The target was a DNA-binding NarL/FixJ family response regulator from Actinomadura, possibly a single domain of it: MNDVVRPPVTREPFSGLQREIMVLLAAGLTDAAVAARLRVSQRTVQRHVRRTMAQLDARTRFELGIRLAELCLV

The starting binder was a nanobody (VHH), numbered sequentially along its chain: QVQLVESGGGLVQAGGSLRLSCAASGLTFSGWWMGWFRQAPGKEREFVAAIGSDGSIEYADSVKGRFTISRDNSKNTQYLQMNSLKPEDTAVYYCAALELIVDNGPSLTPYWGQGTQVTVSS

Structure prediction before any mutation:
């Protein structure tokens, strides 16, 4: 049985590719625009977004951005 | 300094409509998300709707089909049209924005309005 719990929040700011993806998404760029700017595939961007949304219990990208800012992860 | 000013809240009968506005001033970067959260007494704050600078739109499932978010970039203002209102929509509605600030390395800053009361009577 899998208990559904809020994923733990990391204490350290994101770095590297993950940080770059999160900051650009929170600035309002689409997944495709982020992928083009960072020279990665759109699938890679989408995978990072999904993982981080699950980790921070965010259902939408706006919620994700608010959570990232409030938790000082970016 | 950034300010978010909400307007348009009030009392309305079930089935009625209201339009909320949120005007933003003092933003230093125009590529931000704007949106709405709401909080009823004794409940957690919940996401309602958001609109990005590129026109991307997100809705909570509970309001999809009844609420419409839009923005007027020339006025730096977002709008929430609320139709087919129900008593469970009763809450304080908060405007929110996310701004990317690039000075001295990029950072992400949230801003919140003071809230506007929406009351839907049966």

The site was mostly helical, comprising target residues V23 to A27 with the following loop, and T60 to E70. The binder surrounded target F62 with W33 (CDR1), F37 and F47 (framework), A50 (CDR2), and A96 and L98 (CDR3). Binder E58 hydrogen-bonded to target T60 and the backbone of R61 and F62, while CDR3 reached across to target R19, V23 and A69.

All structures and binding outcomes here were computed, and none was measured. Each variant was made from, and compared with, the best design so far, called the reference.

## Variant 1: positions 35, 53 and 98

G35A/S53G/L98A was predicted to be severely damaging. Binder L98 had rested against target F62, G65 and I66, whereas G35 and S53 had only grazed F62 and A27, respectively. The variant could not be placed reliably. Alanine at 98 may have left a hydrophobic cavity, although the other changes could also have contributed.

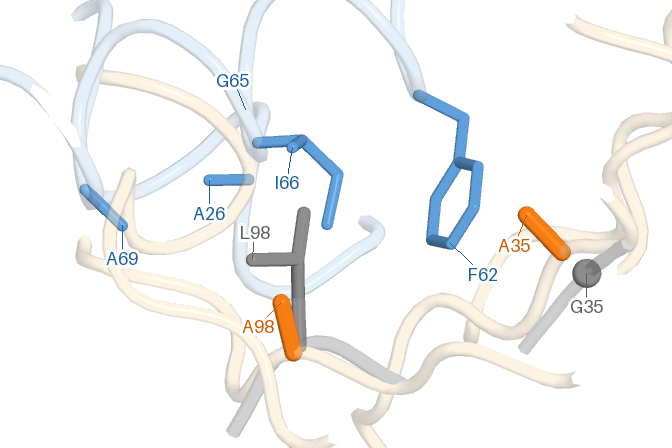
L98A and G35A overlaid on the earlier pose near target F62, G65 and I66, with old side chains gray, new ones orange and target residues blue. Dashes in these pictures mark polar contacts in a single prediction; the text follows the consensus of the predictions, so the two can differ.

## Variant 2: position 31

G31A, in CDR1, was expected to reduce affinity. The glycine had made only marginal contact with target A27, and the alanine variant had no dependable binding geometry. So light a contact did not explain the loss.

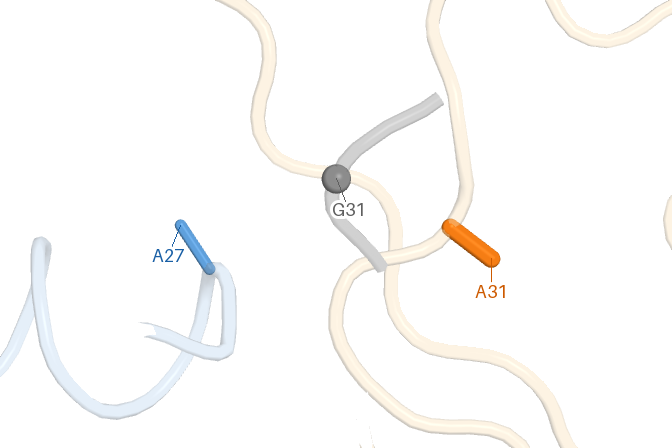
G31A overlaid on the earlier pose beside target A27.

## Variant 3: positions 96 and 98

For A96L/L98I, the predicted effect was negative. Both original residues had touched target F62, and the new complex was uncertain. Since both replacements were hydrophobic, shape was the likelier problem: leucine added bulk at 96, and isoleucine moved the branch at 98 closer to the backbone.

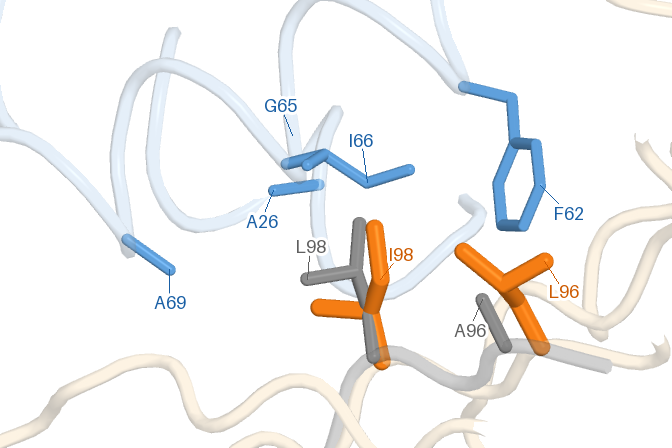
L98I and A96L with target F62, G65 and I66.

## Variant 4: positions 98 and 110

L98Q/P110R brought a large predicted loss. Binder L98 had covered target F62, G65 and I66, and P110 had lain against A69. No trustworthy pose emerged. Burying polar or charged groups on this nonpolar surface would probably be costly, but the two changes were not separated.

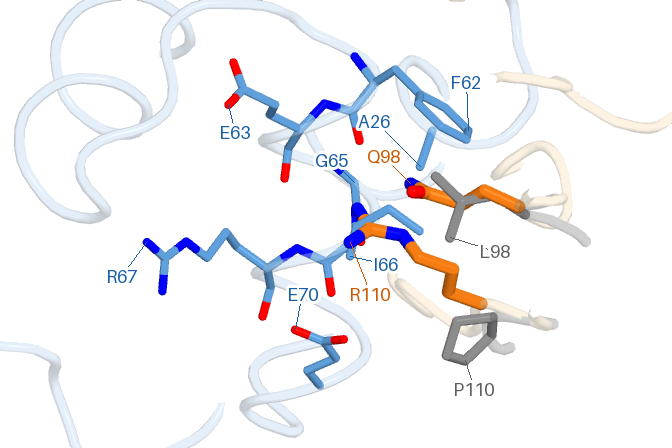
L98Q and P110R overlaid on the earlier pose near target F62, I66 and E70.

## Variant 5: positions 35, 56 and 108

G35S/S56R/L108P was expected to reduce affinity sharply, and its placement was unresolved. Binder L108 had spanned target A26, G65, A69 and V74, while S56 had no persistent contact. Proline could have shortened that reach and constrained CDR3, or serine at 35 could have crowded target F62.

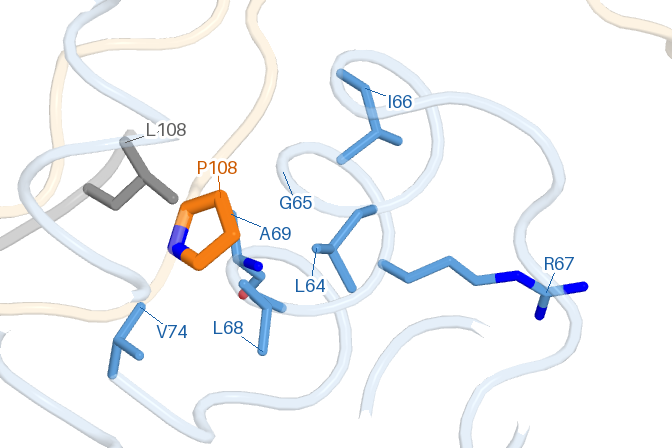
L108P overlaid on the earlier pose near target G65, A69 and V74.

## Variant 6: positions 54 and 100

D54V/L100Y was predicted to be tolerated, with no clear gain. Tyrosine at 100 kept the leucine's contact with target A27 and added V23 and L24, suggesting room for a ring. Binder D54 had brushed target G28 and T30, and valine brushed only G28. The starting design remained the reference.

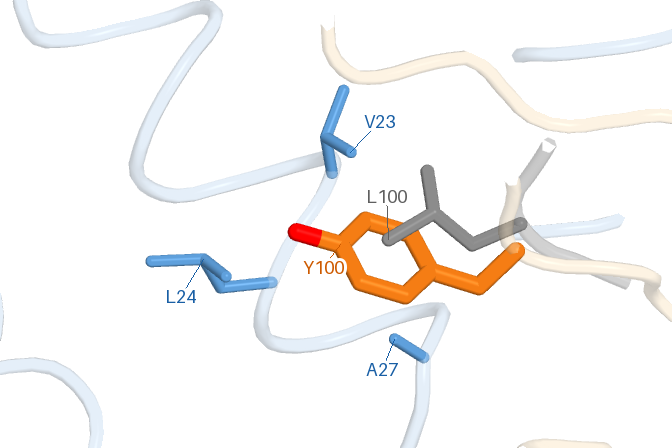
L100Y with target V23, L24 and A27.

## Variant 7: position 110

P110L was predicted to be advantageous and became the reference. The proline had touched target A69, whereas leucine lay against I66, a plausible hydrophobic partner for its longer side chain. Elsewhere, binder W32 gained contacts with target L25 and A26, including a hydrogen bond to the L25 backbone. Binder F37 and F47 lost contact with target E63, and A96 with F62.

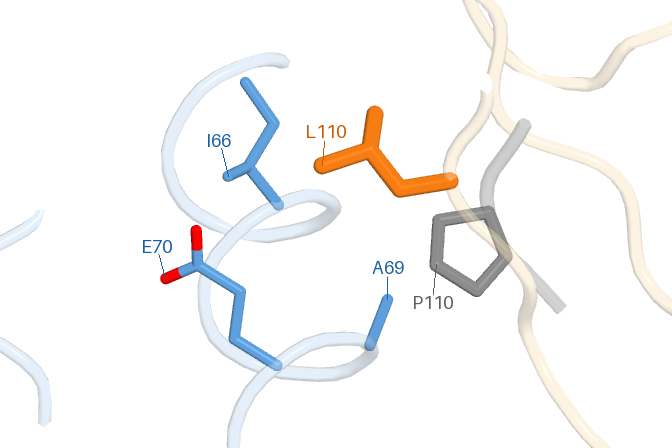
P110L with target I66, A69 and E70.

## Variant 8: positions 98 and 100

L98Y/L100Y gave a predicted loss. Y98 met the same target residues as leucine (F62, G65 and I66), and Y100 kept A27 while exchanging A26 for V23. Binder R45 gained a salt bridge with target E70, but W32 lost its hydrogen bond to L25. Because L100Y had been tolerated in variant 6, suspicion fell on the bulkier ring at 98.

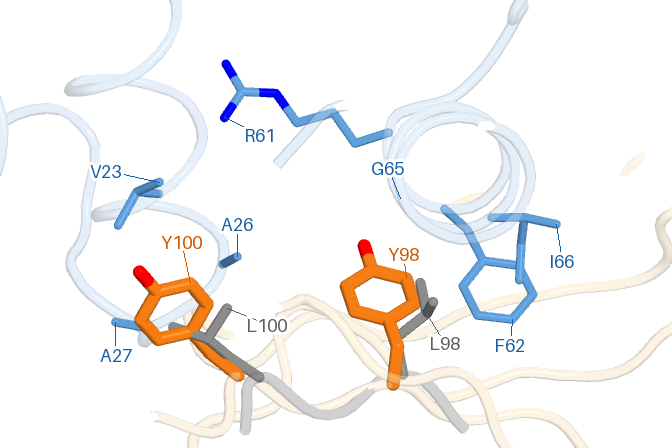
L98Y and L100Y with target V23, A27, F62, G65 and I66.

## Variant 9: positions 33 and 53

W33F/S53T was expected to enhance affinity, and both changes were carried forward. In the reference, W33 had touched target R61 and F62; in a shifted pose, F33 also reached A26, A27 and G28. T53 hydrogen-bonded to the backbone of target G28, which serine had merely skimmed. The shift undid the recent W32 contacts and restored those of binder F37, F47 and A96. The smaller ring may have allowed closer seating, though neither change was tested alone.

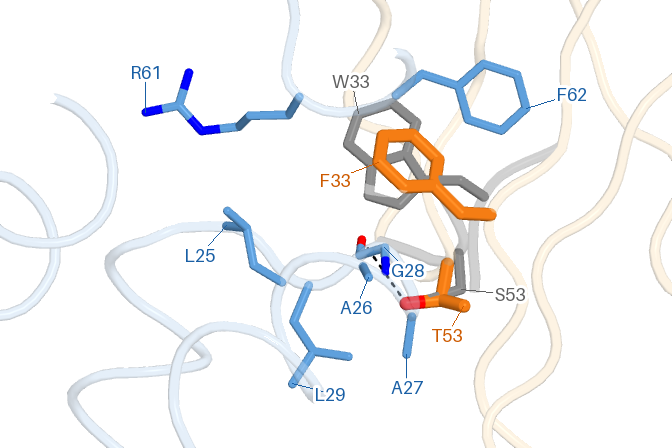
W33F and S53T near target A26, A27, G28, R61 and F62, with the old binder overlaid on the new pose.

## Variant 10: positions 33, 98 and 110

The predicted effect of F33W/L98H/L110H was strongly negative, and the model found no convincing complex. Binder L98 had covered target F62, G65 and I66, and L110 had by then extended over I66, A69 and E70. The more polar histidines probably suited this surface poorly, and restoring tryptophan may have disturbed the fit at 33.

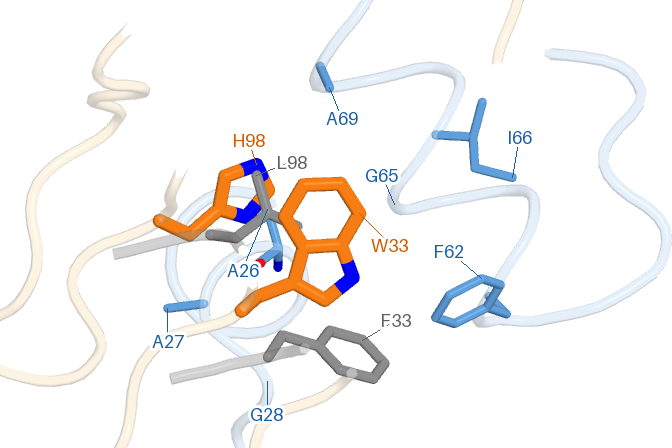
F33W and L98H with target A26, G28, F62 and I66.

## Variant 11: position 35

G35R alone produced a large predicted loss, leaving no reliable pose. The glycine had sat at the margin of target F62, among the binder residues enclosing that ring. Its value probably lay in the space it left, which a long, charged side chain would fill.

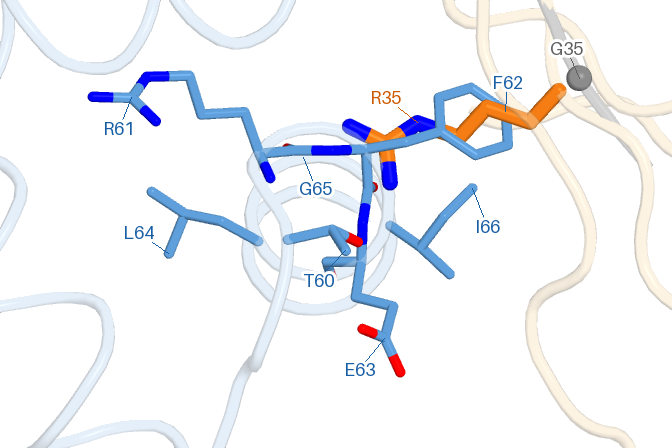
G35R overlaid on the earlier pose near target F62, E63 and I66.

## Variant 12: positions 35 and 110

G35Y/L110Q was predicted to be highly damaging, and the binding mode became uncertain. Tyrosine could have competed for the space occupied by target F62, while glutamine offered target I66 and A69 a more polar partner than leucine had. Either might have accounted for the result.

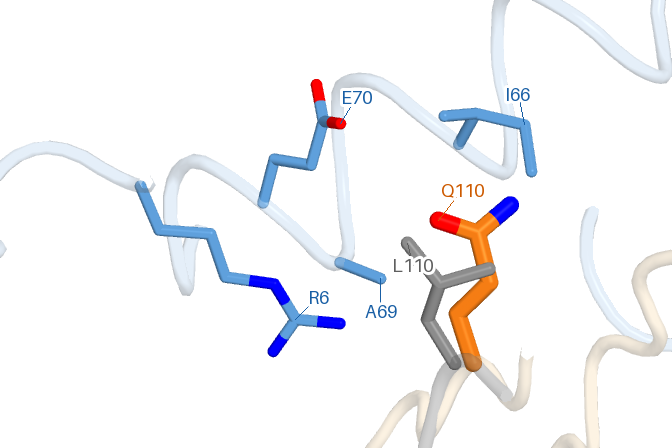
L110Q overlaid on the earlier pose near target I66, A69 and E70.

## Variant 13: positions 31 and 102

G31Y/V102Y yielded a predicted gain and became the reference. Where glycine had scarcely reached target A27, Y31 lay against target L29 and hydrogen-bonded to target R37. Y102 also bonded to that arginine, whereas valine had made no lasting contact. The tyrosines apparently extended the interface, though their shares were unknown. Given the loss with G31A, position 31 may have needed a side chain long enough to find new partners.

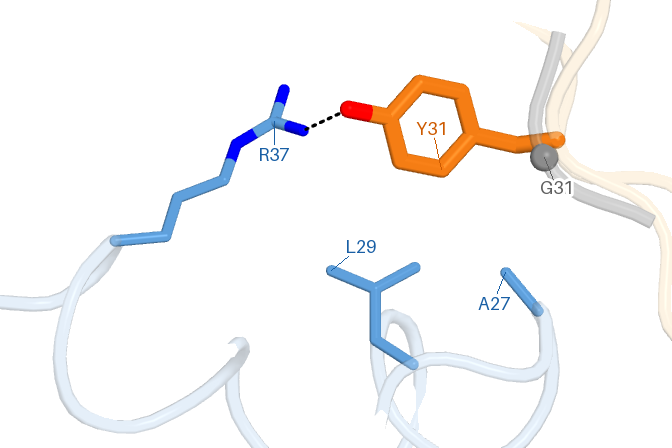
G31Y with target A27, L29 and R37.

## Variant 14: positions 29, 52 and 99

F29S/G52P/E99M was predicted to be advantageous, and all three changes were retained. Proline at 52 settled against target G28, which glycine had only grazed, and may have stiffened CDR2. Binder positions 29 and 99 had no stable target contact before or after. Binder L100 gained target L24 and L108 gained A27, while T53 lost its hydrogen bonds to the target backbone. The benefit could not be assigned to one change.

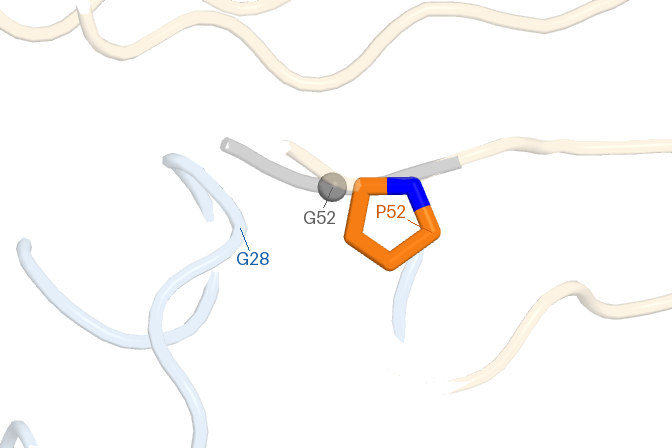
G52P beside target G28.

## Variant 15: position 50

A50L was expected to reduce affinity greatly. Alanine had directly contacted target F62, and with leucine the binder could not be positioned with confidence. As the change was made alone and stayed nonpolar, it suggested that this wall of the pocket had little room for bulk.

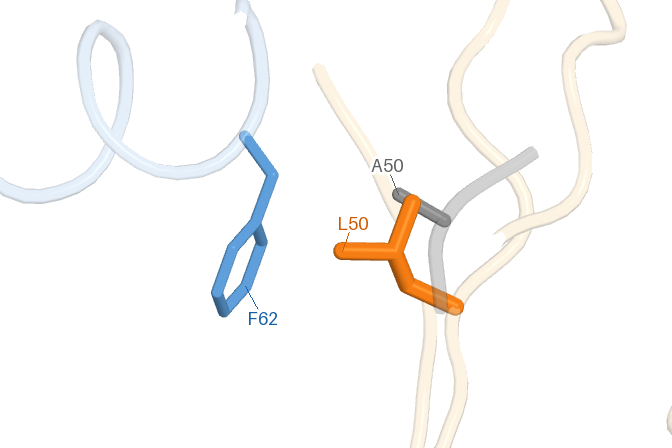
A50L beside target F62.

## Variant 16: positions 33, 35 and 100

With F33Y/G35F/L100A came a large predicted loss and no credible pose. The changes added a hydroxyl to the ring lying between target A26 and F62, put another ring in place of the glycine next to F62, and shortened the side chain covering target L24 and A27. Crowding at 35 would match earlier variants, but was not isolated.

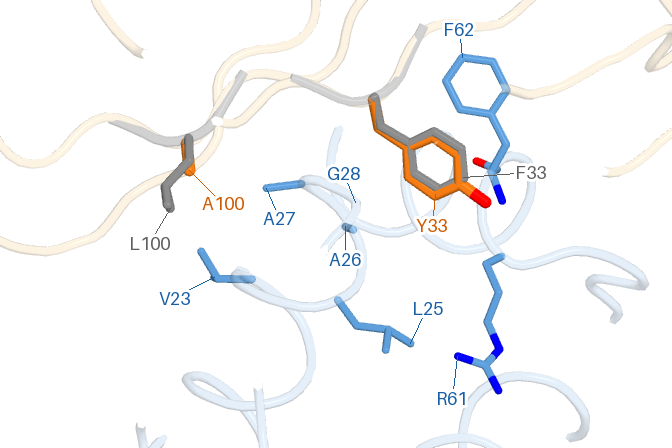
F33Y and L100A overlaid on the earlier pose near target A26, A27, G28 and F62.

## Variant 17: positions 35 and 108

G35M/L108M had a strongly negative predicted effect. The binder adopted a different pose, in which position 35 brushed target I66 instead of F62, and position 108 left A26, A27 and V74 for L25 and L64. Methionine at 35 may have displaced the binder from F62, though the change at 108 could also have contributed.

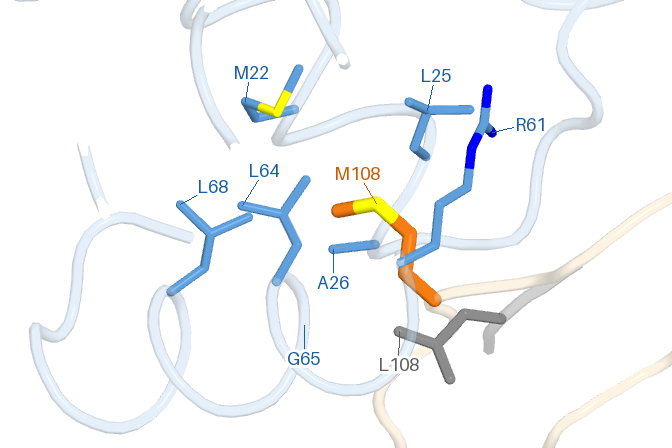
L108M near target L25, A26 and L64, with the old binder overlaid on the new pose.

## The resulting design

Variant 14 was the best overall, with a confidently modelled interface and a large predicted gain over the start. It carried F29S/G31Y/W33F/G52P/S53T/E99M/V102Y/P110L: QVQLVESGGGLVQAGGSLRLSCAASGLTSSYWFMGWFRQAPGKEREFVAAIPTDGSIEYADSVKGRFTISRDNSKNTQYLQMNSLKPEDTAVYYCAALMLIYDNGPSLTLYWGQGTQVTVSS

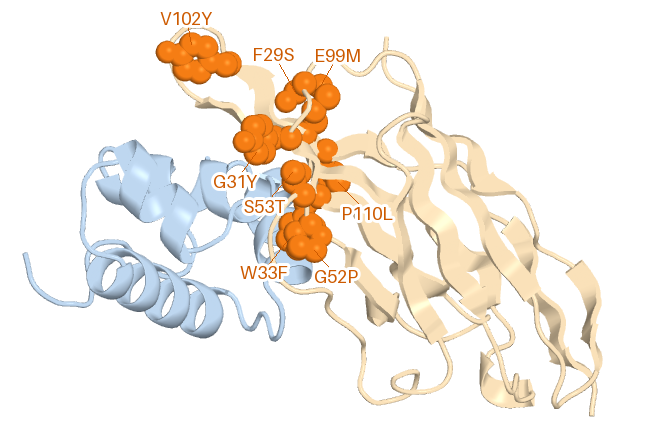
The final complex, with the target pale blue, the binder pale orange and side chains that differ from the start as orange spheres.

The predictions favored a close-fitting hydrophobic pocket for target F62, formed by aromatic binder residues F33, F37 and F47, small A50 and A96, and L98. Leucines at 100, 108 and 110 covered the adjoining target surface, including L24, A26, A27, I66 and A69, with W112 also against I66.

At the rim, the favored design placed P52 against target G28 and Y31 against target L29 and R37; the Y102 hydrogen bond did not persist. Binder D54, E58 and P106 hydrogen-bonded to target G28, R61/F62 and R19, respectively, and R45 paired with target E70.

The predictions argued against enlarging binder G35 or A50, each of which gave a large loss in a single change. Every variant that replaced L98 or L108, or put a polar residue at 110, also fared worse, although always alongside other changes. Overall, they favored leaving room for target F62, covering its surroundings with leucines and keeping polar groups at the edge.